Designing a nanobody against a nucleotidyl transferase domain protein

The target is a polymerase nucleotidyl transferase domain-containing protein from Alphaproteobacteria: MTRDEVVAALRLHAELFTRFGVKGASLFGSVVRDEAKPMSDVDLMVEFLPGQPGGLFRYVELKHALEGVLGRPVDLITKNNIKPRLKERILAECLPVFGDEVCEA

The starting nanobody, numbered sequentially along its chain, is: EVQLQESGGGLVQAGGSLRLSCAASGSIADYYVPGWYRQAPGKQREVVAVIDDGGITEYVDSVKGRFTISRDNAKNTVYLQMNSLKPEDTAVYYCNVIRDDGGGSEEWGKGTLVTVSS

Modelled complex:
Amino acid sequence: MTRDEVVAALRLHAELFTRFGVKGASLFGSVVRDEAKPMSDVDLMVEFLPGQPGGLFRYVELKHALEGVLGRPVDLITKNNIKPRLKERILAECLPVFGDEVCEA
Amino acid sequence: EVQLQESGGGLVQAGGSLRLSCAASGSIADYYVPGWYRQAPGKQREVVAVIDDGGITEYVDSVKGRFTISRDNAKNTVYLQMNSLKPEDTAVYYCNVIRDDGGGSEEWGKGTLVTVSS
């Protein structure tokens, strides 16, 4: 999938983010650079509203629902859990797709 | 990439106990959320239990109080202690790990069969 195709699919199913209490979501990685291969994972960073998603099962459910929408494996991360060494690169290539900006340091 | 191998499945009578193990080929100490899933004949795979890297656990209601997930990070192993087993617990049990930090997506084991006879 191209960057534009991934963005379009996520926007069409934006209710998933609302249902799971996502404050904001952004793409990063090879999809943003338009370098994704047919089998590449889609890298997605999210920030949740306070008290969300409401448990570990809900987090897993969101990941698998996004995979259903995109037909691709999704590497789902939370902004607060990003490894420090990866943070600068991820935020530099970050593309917002839902809600509040999460690409700010 | 972490590889996972389950063991400990088998045939047991109702009311019995089994302990499943999931050995990882590398460290799962940080950022991994291991879990156990099961698939009964003719049904969809369902999450059974998960444990985060801080030790917080969650269980599906049907096993709560009977099953315990745990992890031994020094051995890179995840366990599922299954007590008071019922025939409806019969399934192939899968180990899984998810990273939540941008370091990978999800890895699955090959599964281990648990059969609970009445």

All structures and binding effects here are computed estimates, and none has been tested by experiment.

What happens with D52Y, where the binder's CDR2 aspartate rests against target L56? Prediction: binding is much weaker than for the starting nanobody, which remains the working design. The variant has no reliable modeled pose, so the cause is uncertain, but a tyrosine ring may be too bulky here.

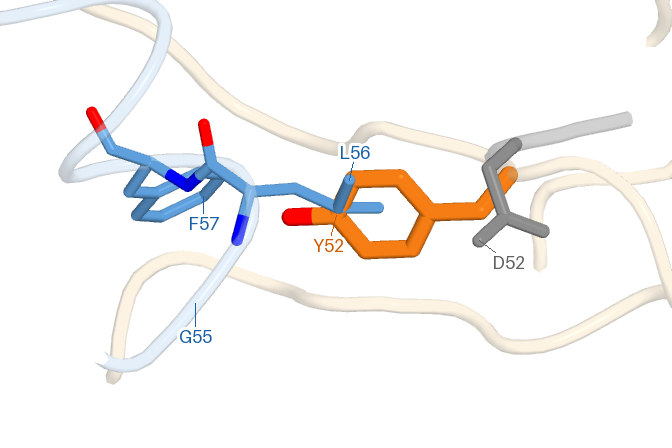
D52Y is overlaid on the earlier pose near target G55, L56 and F57, with the old side chain gray, the new one orange and target residues blue. These views use one predicted model apiece and draw its polar contacts as dashes; the description keeps to bonds found in a majority of the models.

How does Y31T+I98D+D101E fare? Binder Y31 in CDR1 touches target K83, while in CDR3, I98 lies against target K63 and D101 against target N81 and K83. Prediction: the effect on binding is negative, and the binder's placement is uncertain. Acids near lysines look attractive on paper, but charge matching does not carry this combination.

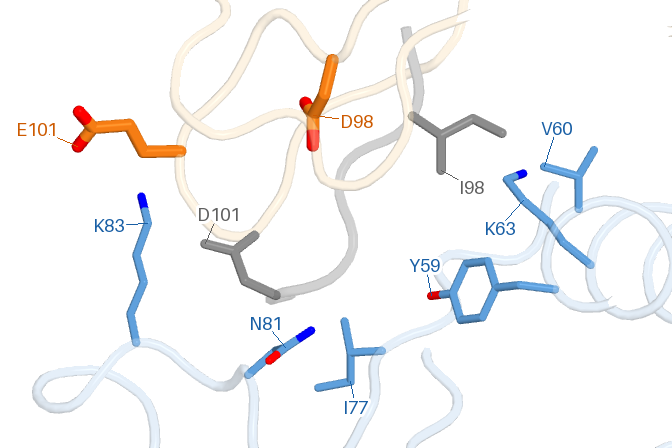
D101E and I98D are overlaid on the earlier pose near target Y59, K63, N81 and K83.

What about I51V+D101Y+G102V? Binder I51 in CDR2 grazes target L56, D101 meets target N81 and K83, and G102 brushes target I77 and L86. Prediction: binding is weaker, with no dependable pose. Two larger side chains may crowd the CDR3 loop, although no mutation can be singled out.

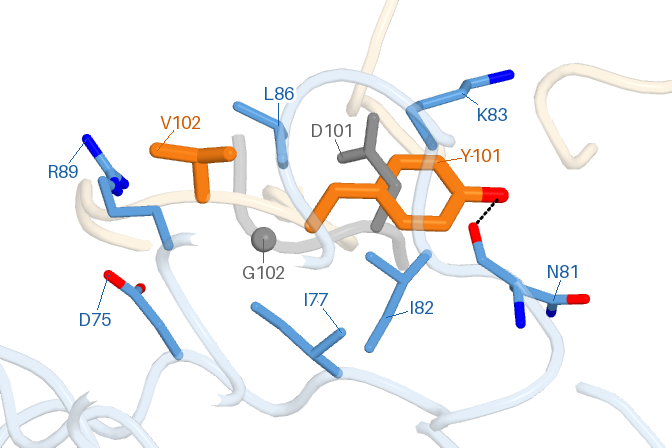
D101Y and G102V are shown with target I77, N81, K83 and L86.

What does I56P do at a CDR2 position that only skims target L56? Prediction: the effect is strongly negative, and the complex cannot be modeled with confidence. Losing so faint a contact explains little. Proline restricts the backbone and lacks an amide hydrogen, so it may distort the loop.

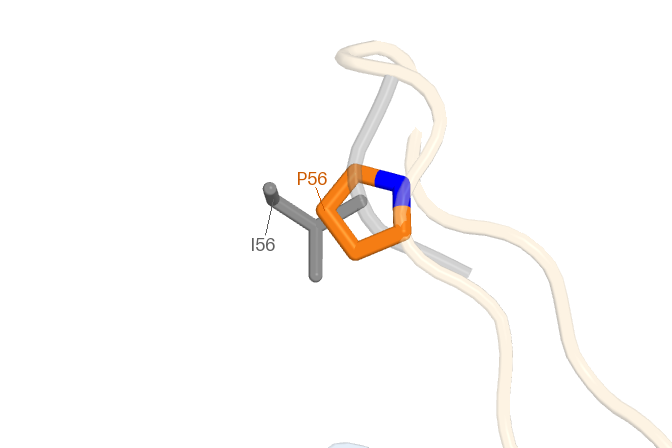
I56P is shown with no target residue close enough to draw.

How does D101R alone change things, reversing the binder's charge beside target N81 and K83? Prediction: binding is weaker. No trustworthy pose emerges, but a long, positive arginine plausibly fits poorly next to the target's lysine.

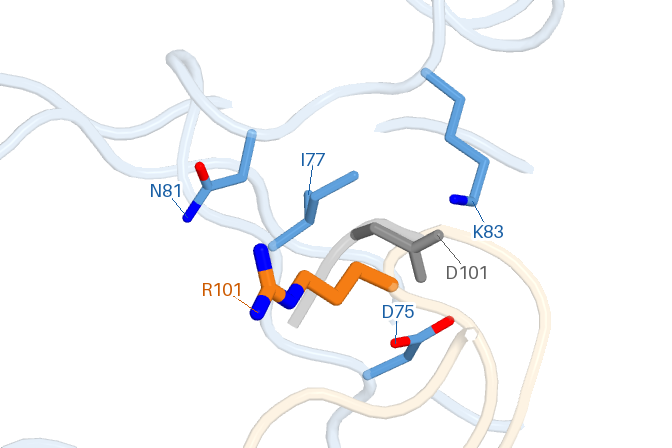
D101R is shown with target D75, I77, N81 and K83.

What follows from I56L+Y59A+D101E? In the binder's CDR2, I56 and Y59 lightly touch target L56 and F57 respectively, while D101 sits against target N81 and K83. Prediction: the combination weakens binding and leaves the pose unresolved. Glutamate keeps the charge but adds length, and its effect cannot be separated from the CDR2 mutations.

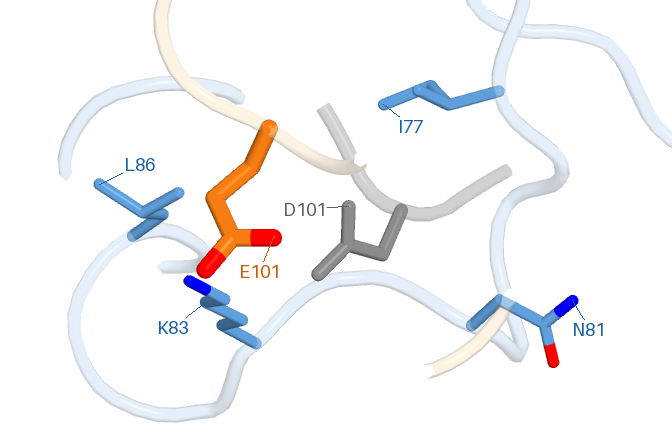
D101E is overlaid on the earlier pose near target I77, N81, K83 and L86.

Where does V33G+I51P+G102T lead? Binder V33 in CDR1 has no consistent target contact, I51 grazes target L56, and G102 grazes target I77 and L86. Prediction: binding is far weaker, without a reliable pose. Adding a glycine and a proline while removing another glycine may upset the backbone shape of all three loops.

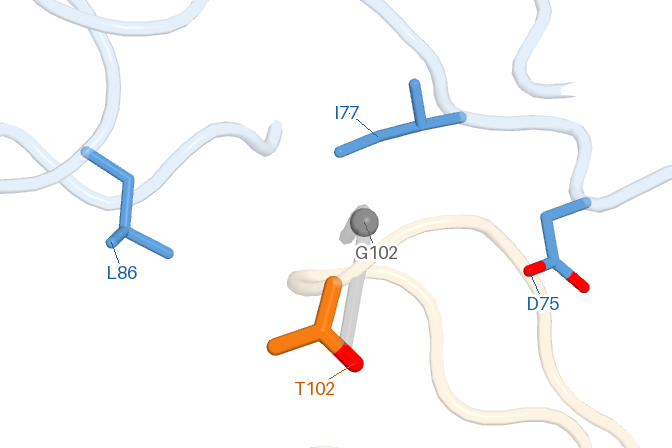
G102T is shown with target D75, I77 and L86.

What is the effect of R99I+D101Y+E106S in CDR3? Binder R99 lies near the similarly charged target K83, and D101 touches target N81 and K83. Binder E106 forms a salt bridge with target K63 and a hydrogen bond with target H64, close to the acidic target E67. Prediction: the effect is negative, and the pose is uncertain. Losing both acids may cost more than any relief from repulsion.

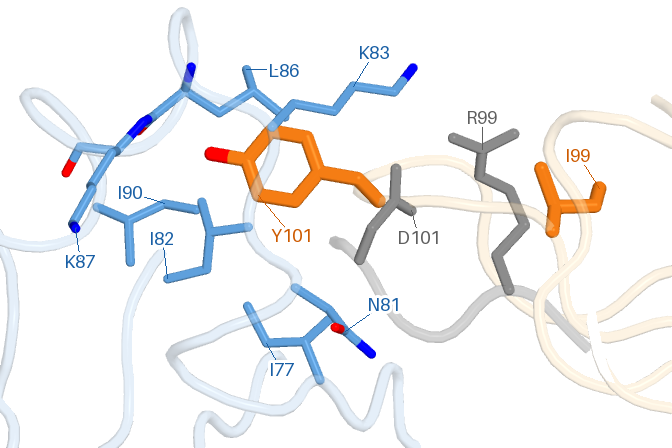
D101Y and R99I are overlaid on the earlier pose near target I77, N81, K83 and L86.

What happens when I98S shrinks the binder side chain lying against target K63? Prediction: binding is stronger, and this variant becomes the working design. Serine makes no steady target contact. Elsewhere, binder Y32, V33 and D100 gain contacts with target Y59, L56 and T78 respectively, while binder Y31 leaves target K83. In this background, the smaller residue may let the loops settle differently.

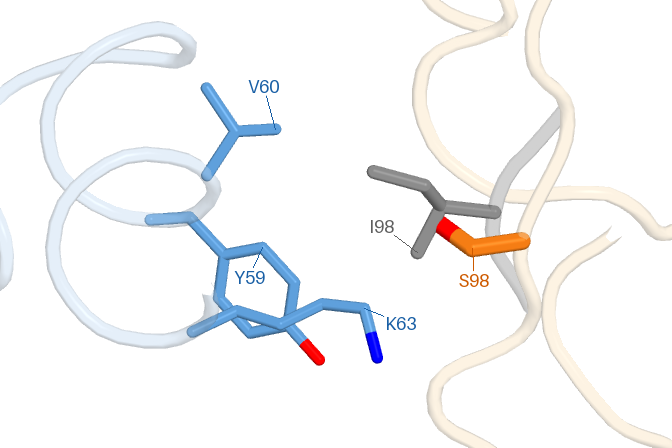
I98S is shown with target Y59, V60 and K63.

How does D100N compare? Binder D100 touches target Y59, T78 and N81, hydrogen bonds to the last two, and also pairs backbone to backbone with T78. Prediction: binding is essentially unchanged, so the mutation is not kept. Asparagine retains the backbone pairing and the N81 interactions but loses the rest, suggesting that a negative charge is dispensable here.

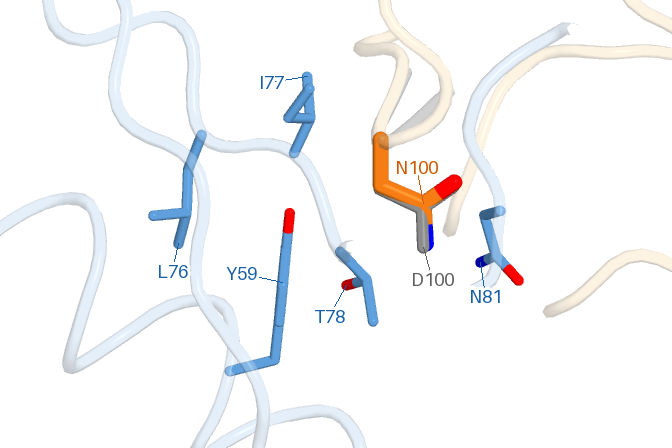
D100N is shown with target Y59, T78 and N81.

What comes of Y32F+G103V+E106D? Binder Y32 rests on target Y59, G103 brushes target K83 and L86, and E106 bonds with target K63 and H64. Prediction: the set weakens binding. The binder shifts, with F32 touching target Y59 and N81 and V103 grazing target R89. Binder D106 loses K63 and H64 and makes a backbone hydrogen bond with target D41, close to the negative charges of D41 and D75. That exchange may hurt, though it is not tested alone.

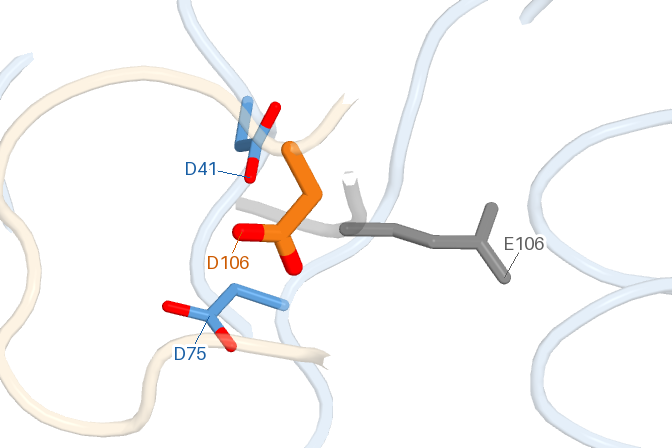
E106D is shown near target D41 and D75, with the old binder overlaid on the new pose.

What does V33L do, enlarging the CDR1 residue that now contacts target L56? Prediction: the effect on binding is negative. Leucine reaches both target L56 and Y59, but binder Y37 loses target H64, and binder D100 loses target Y59 and a hydrogen bond to target T78. The extra bulk appears to gain local contact at the expense of the wider fit.

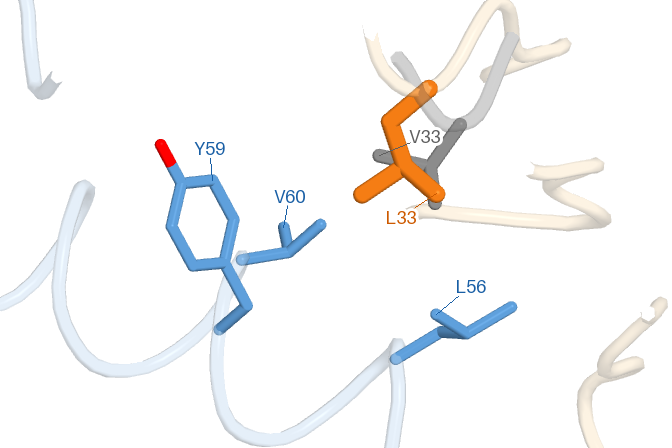
V33L is shown with target L56, Y59 and V60.

How does Y32R fare, given that this binder tyrosine lies against target Y59? Prediction: binding is much weaker, and no credible pose is found. A flexible, charged side chain probably substitutes poorly for a ring on this aromatic surface.

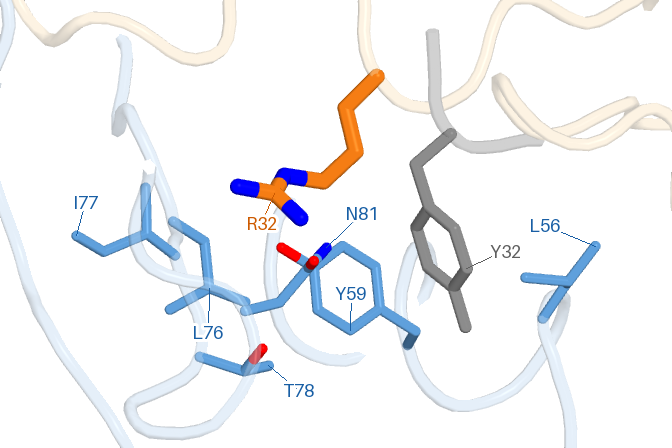
Y32R is shown with target L56, Y59, T78 and N81.

What about D101M? In the working design, binder D101 touches target N81 and makes both a salt bridge and a backbone hydrogen bond with target K83. Prediction: the mutation greatly weakens binding, leaving the pose in doubt. Methionine cannot form the salt bridge, and together with the arginine result this suggests a preference for a short acid.

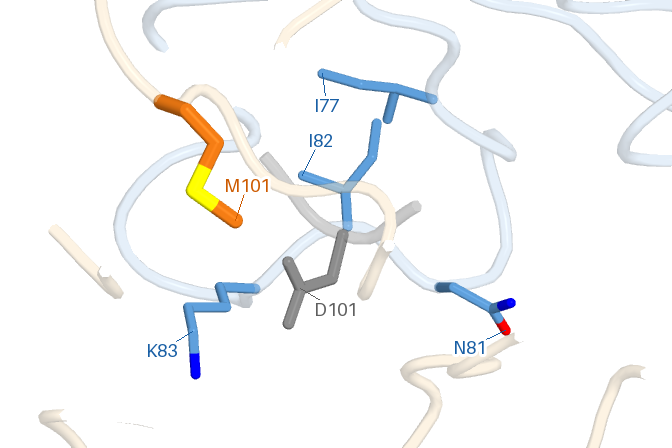
D101M is overlaid on the earlier pose near target I77, N81, I82 and K83.

What happens with V50T+D52Q+E58Y in CDR2? Binder V50 contacts target L56 and F57, and D52 contacts L56. Binder E58 touches F57 and hydrogen bonds to the backbone of both target residues. Prediction: the effect is strongly negative, with no dependable pose. The mutations probably disturb both the nonpolar packing and the hydrogen bonds around this patch, but their individual shares are unknown.

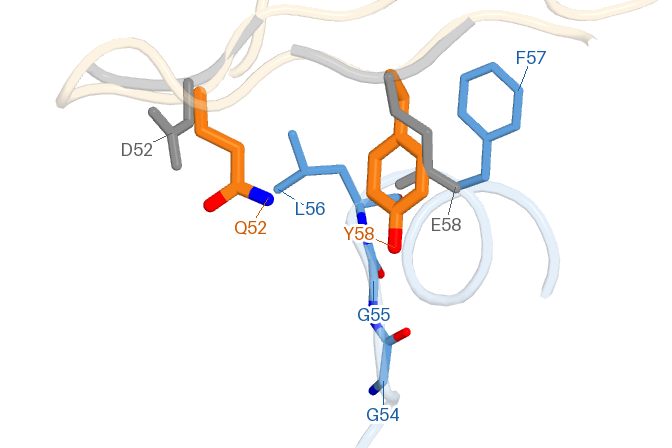
E58Y and D52Q are overlaid on the earlier pose near target G55, L56 and F57.

What does R99N do, removing the binder's positive charge near target K83? Prediction: binding is weaker. Asparagine only grazes target D75, and the pose moves. Binder Y37 and E106 gain hydrogen bonds to target H64 and D41 respectively, but binder V33 loses target L56, and D100 loses target Y59 and its backbone pairing with target T78. Arginine may help position CDR3 despite the apparent repulsion.

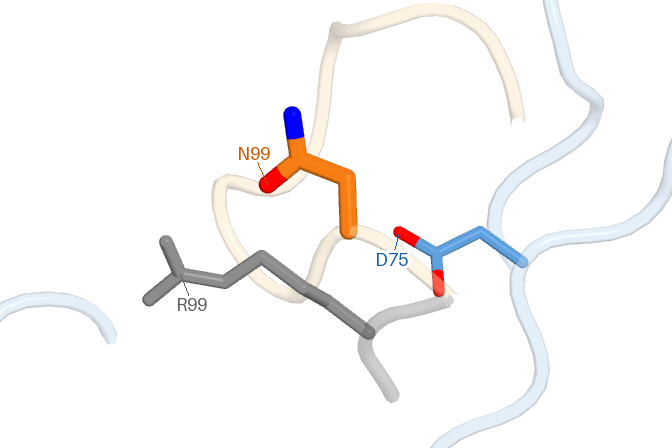
R99N is shown near target D75, with the old binder overlaid on the new pose.

Where does P34V+S98I+D100N lead? Binder P34 in CDR1 and S98 lack steady target contacts, while D100 engages target Y59, T78 and N81. Prediction: binding is much stronger, and this variant becomes the working design. Binder V34 makes no steady contact, the restored I98 meets target K63, and N100 keeps the T78 backbone pairing and N81 contact. Binder V33 loses target L56, and E106 loses its salt bridge.

These contacts do not explain the gain. Serine was favored over isoleucine earlier and D100N alone was neutral, so replacing the proline may improve the binder's own shape. However, P34V is never tested alone, and the mutations may depend on one another.

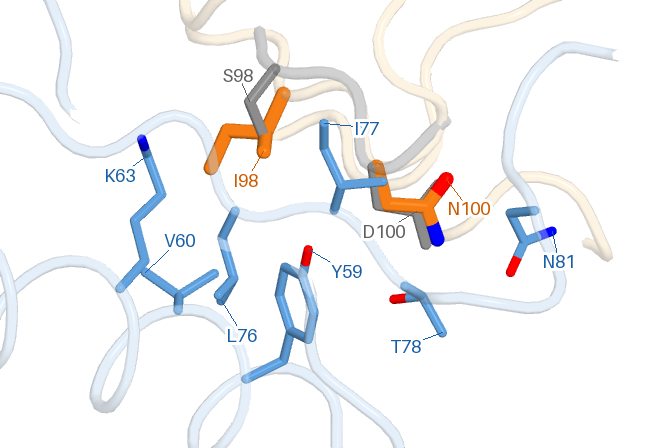
D100N and S98I are shown with target Y59, K63, T78 and N81.

How does S105G compare, at a CDR3 position that now just brushes target D41? Prediction: the effect on binding is positive, and the mutation joins the working design. Glycine only skims target D75, but binder E106 regains its salt bridge with target K63, and binder E58 adds contacts with target G55 and L56. Greater backbone freedom may let the neighboring E106 sit more comfortably.

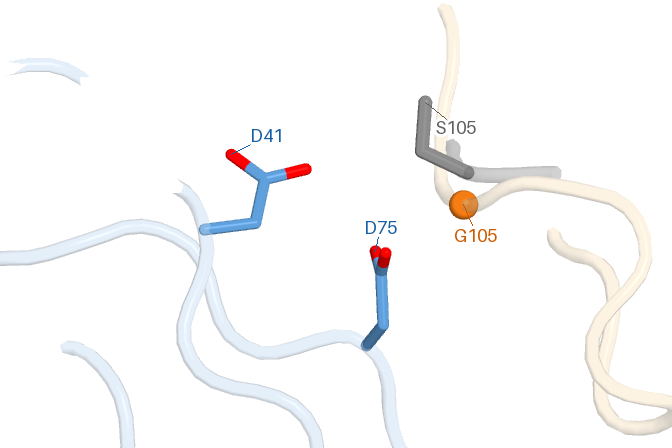
S105G is shown with target D41 and D75.

What is the effect of E58D? Binder E58 lies against target G55, L56 and F57 and hydrogen bonds to the backbone of the last two. Prediction: binding is weaker, so glutamate stays. Aspartate keeps only the F57 contact. It has the same charge but, being one carbon shorter, apparently cannot reach the backbone.

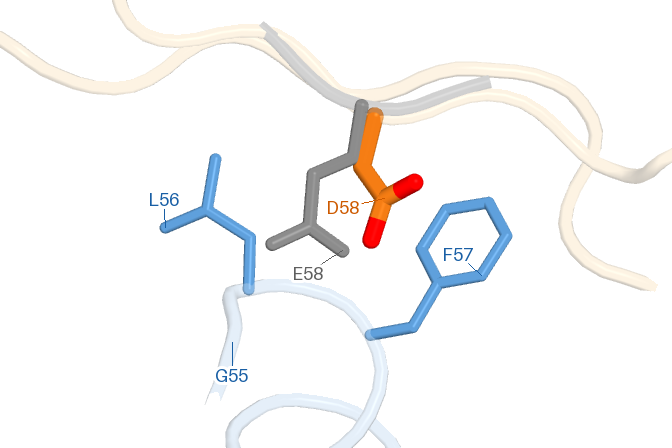
E58D is shown with target G55, L56 and F57.

The best design overall is the starting nanobody with P34V+D100N+S105G, position 98 having returned to isoleucine. Its modeled interface is confident, and its predicted binding is much stronger than at the start.

Its sequence is: EVQLQESGGGLVQAGGSLRLSCAASGSIADYYVVGWYRQAPGKQREVVAVIDDGGITEYVDSVKGRFTISRDNAKNTVYLQMNSLKPEDTAVYYCNVIRNDGGGGEEWGKGTLVTVSS

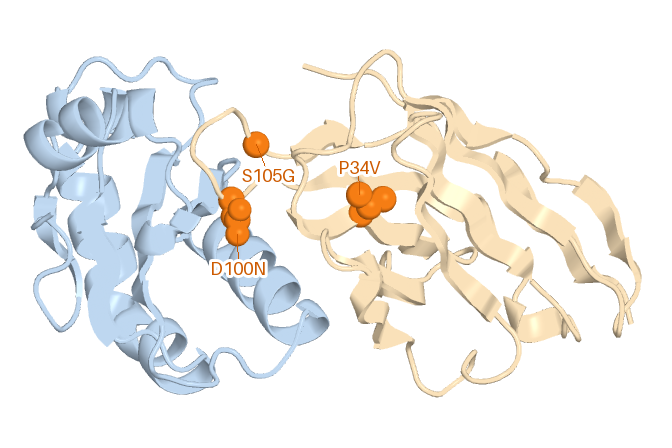
The whole final complex is shown with the target pale blue, the binder pale orange and side chains that differ from the start as orange spheres.

For the target's nonpolar patch of L56, F57 and Y59, the predictions favor an aromatic residue at binder position 32, compact valines at 47 and 50, and a small residue such as aspartate at 52. Binder position 58 calls for glutamate, long enough to hydrogen bond to the target backbone.

Along target T78, N81 and K83, the predictions favor backbone pairing through CDR3, with asparagine or aspartate at binder position 100 and aspartate at 101. Binder R99 is worth keeping despite its positive neighbor. At target K63 and H64, the favored arrangement has binder E106 supplying a salt bridge and a hydrogen bond, with binder I98 and Y37 packed alongside. Glycine at binder position 105 and the combination containing V34 seem to help indirectly.

The predictions argue against proline at binder position 56, extra bulk at 33 or 52, arginine at 32, long positive or nonpolar side chains at 101, and a shorter acid at 58.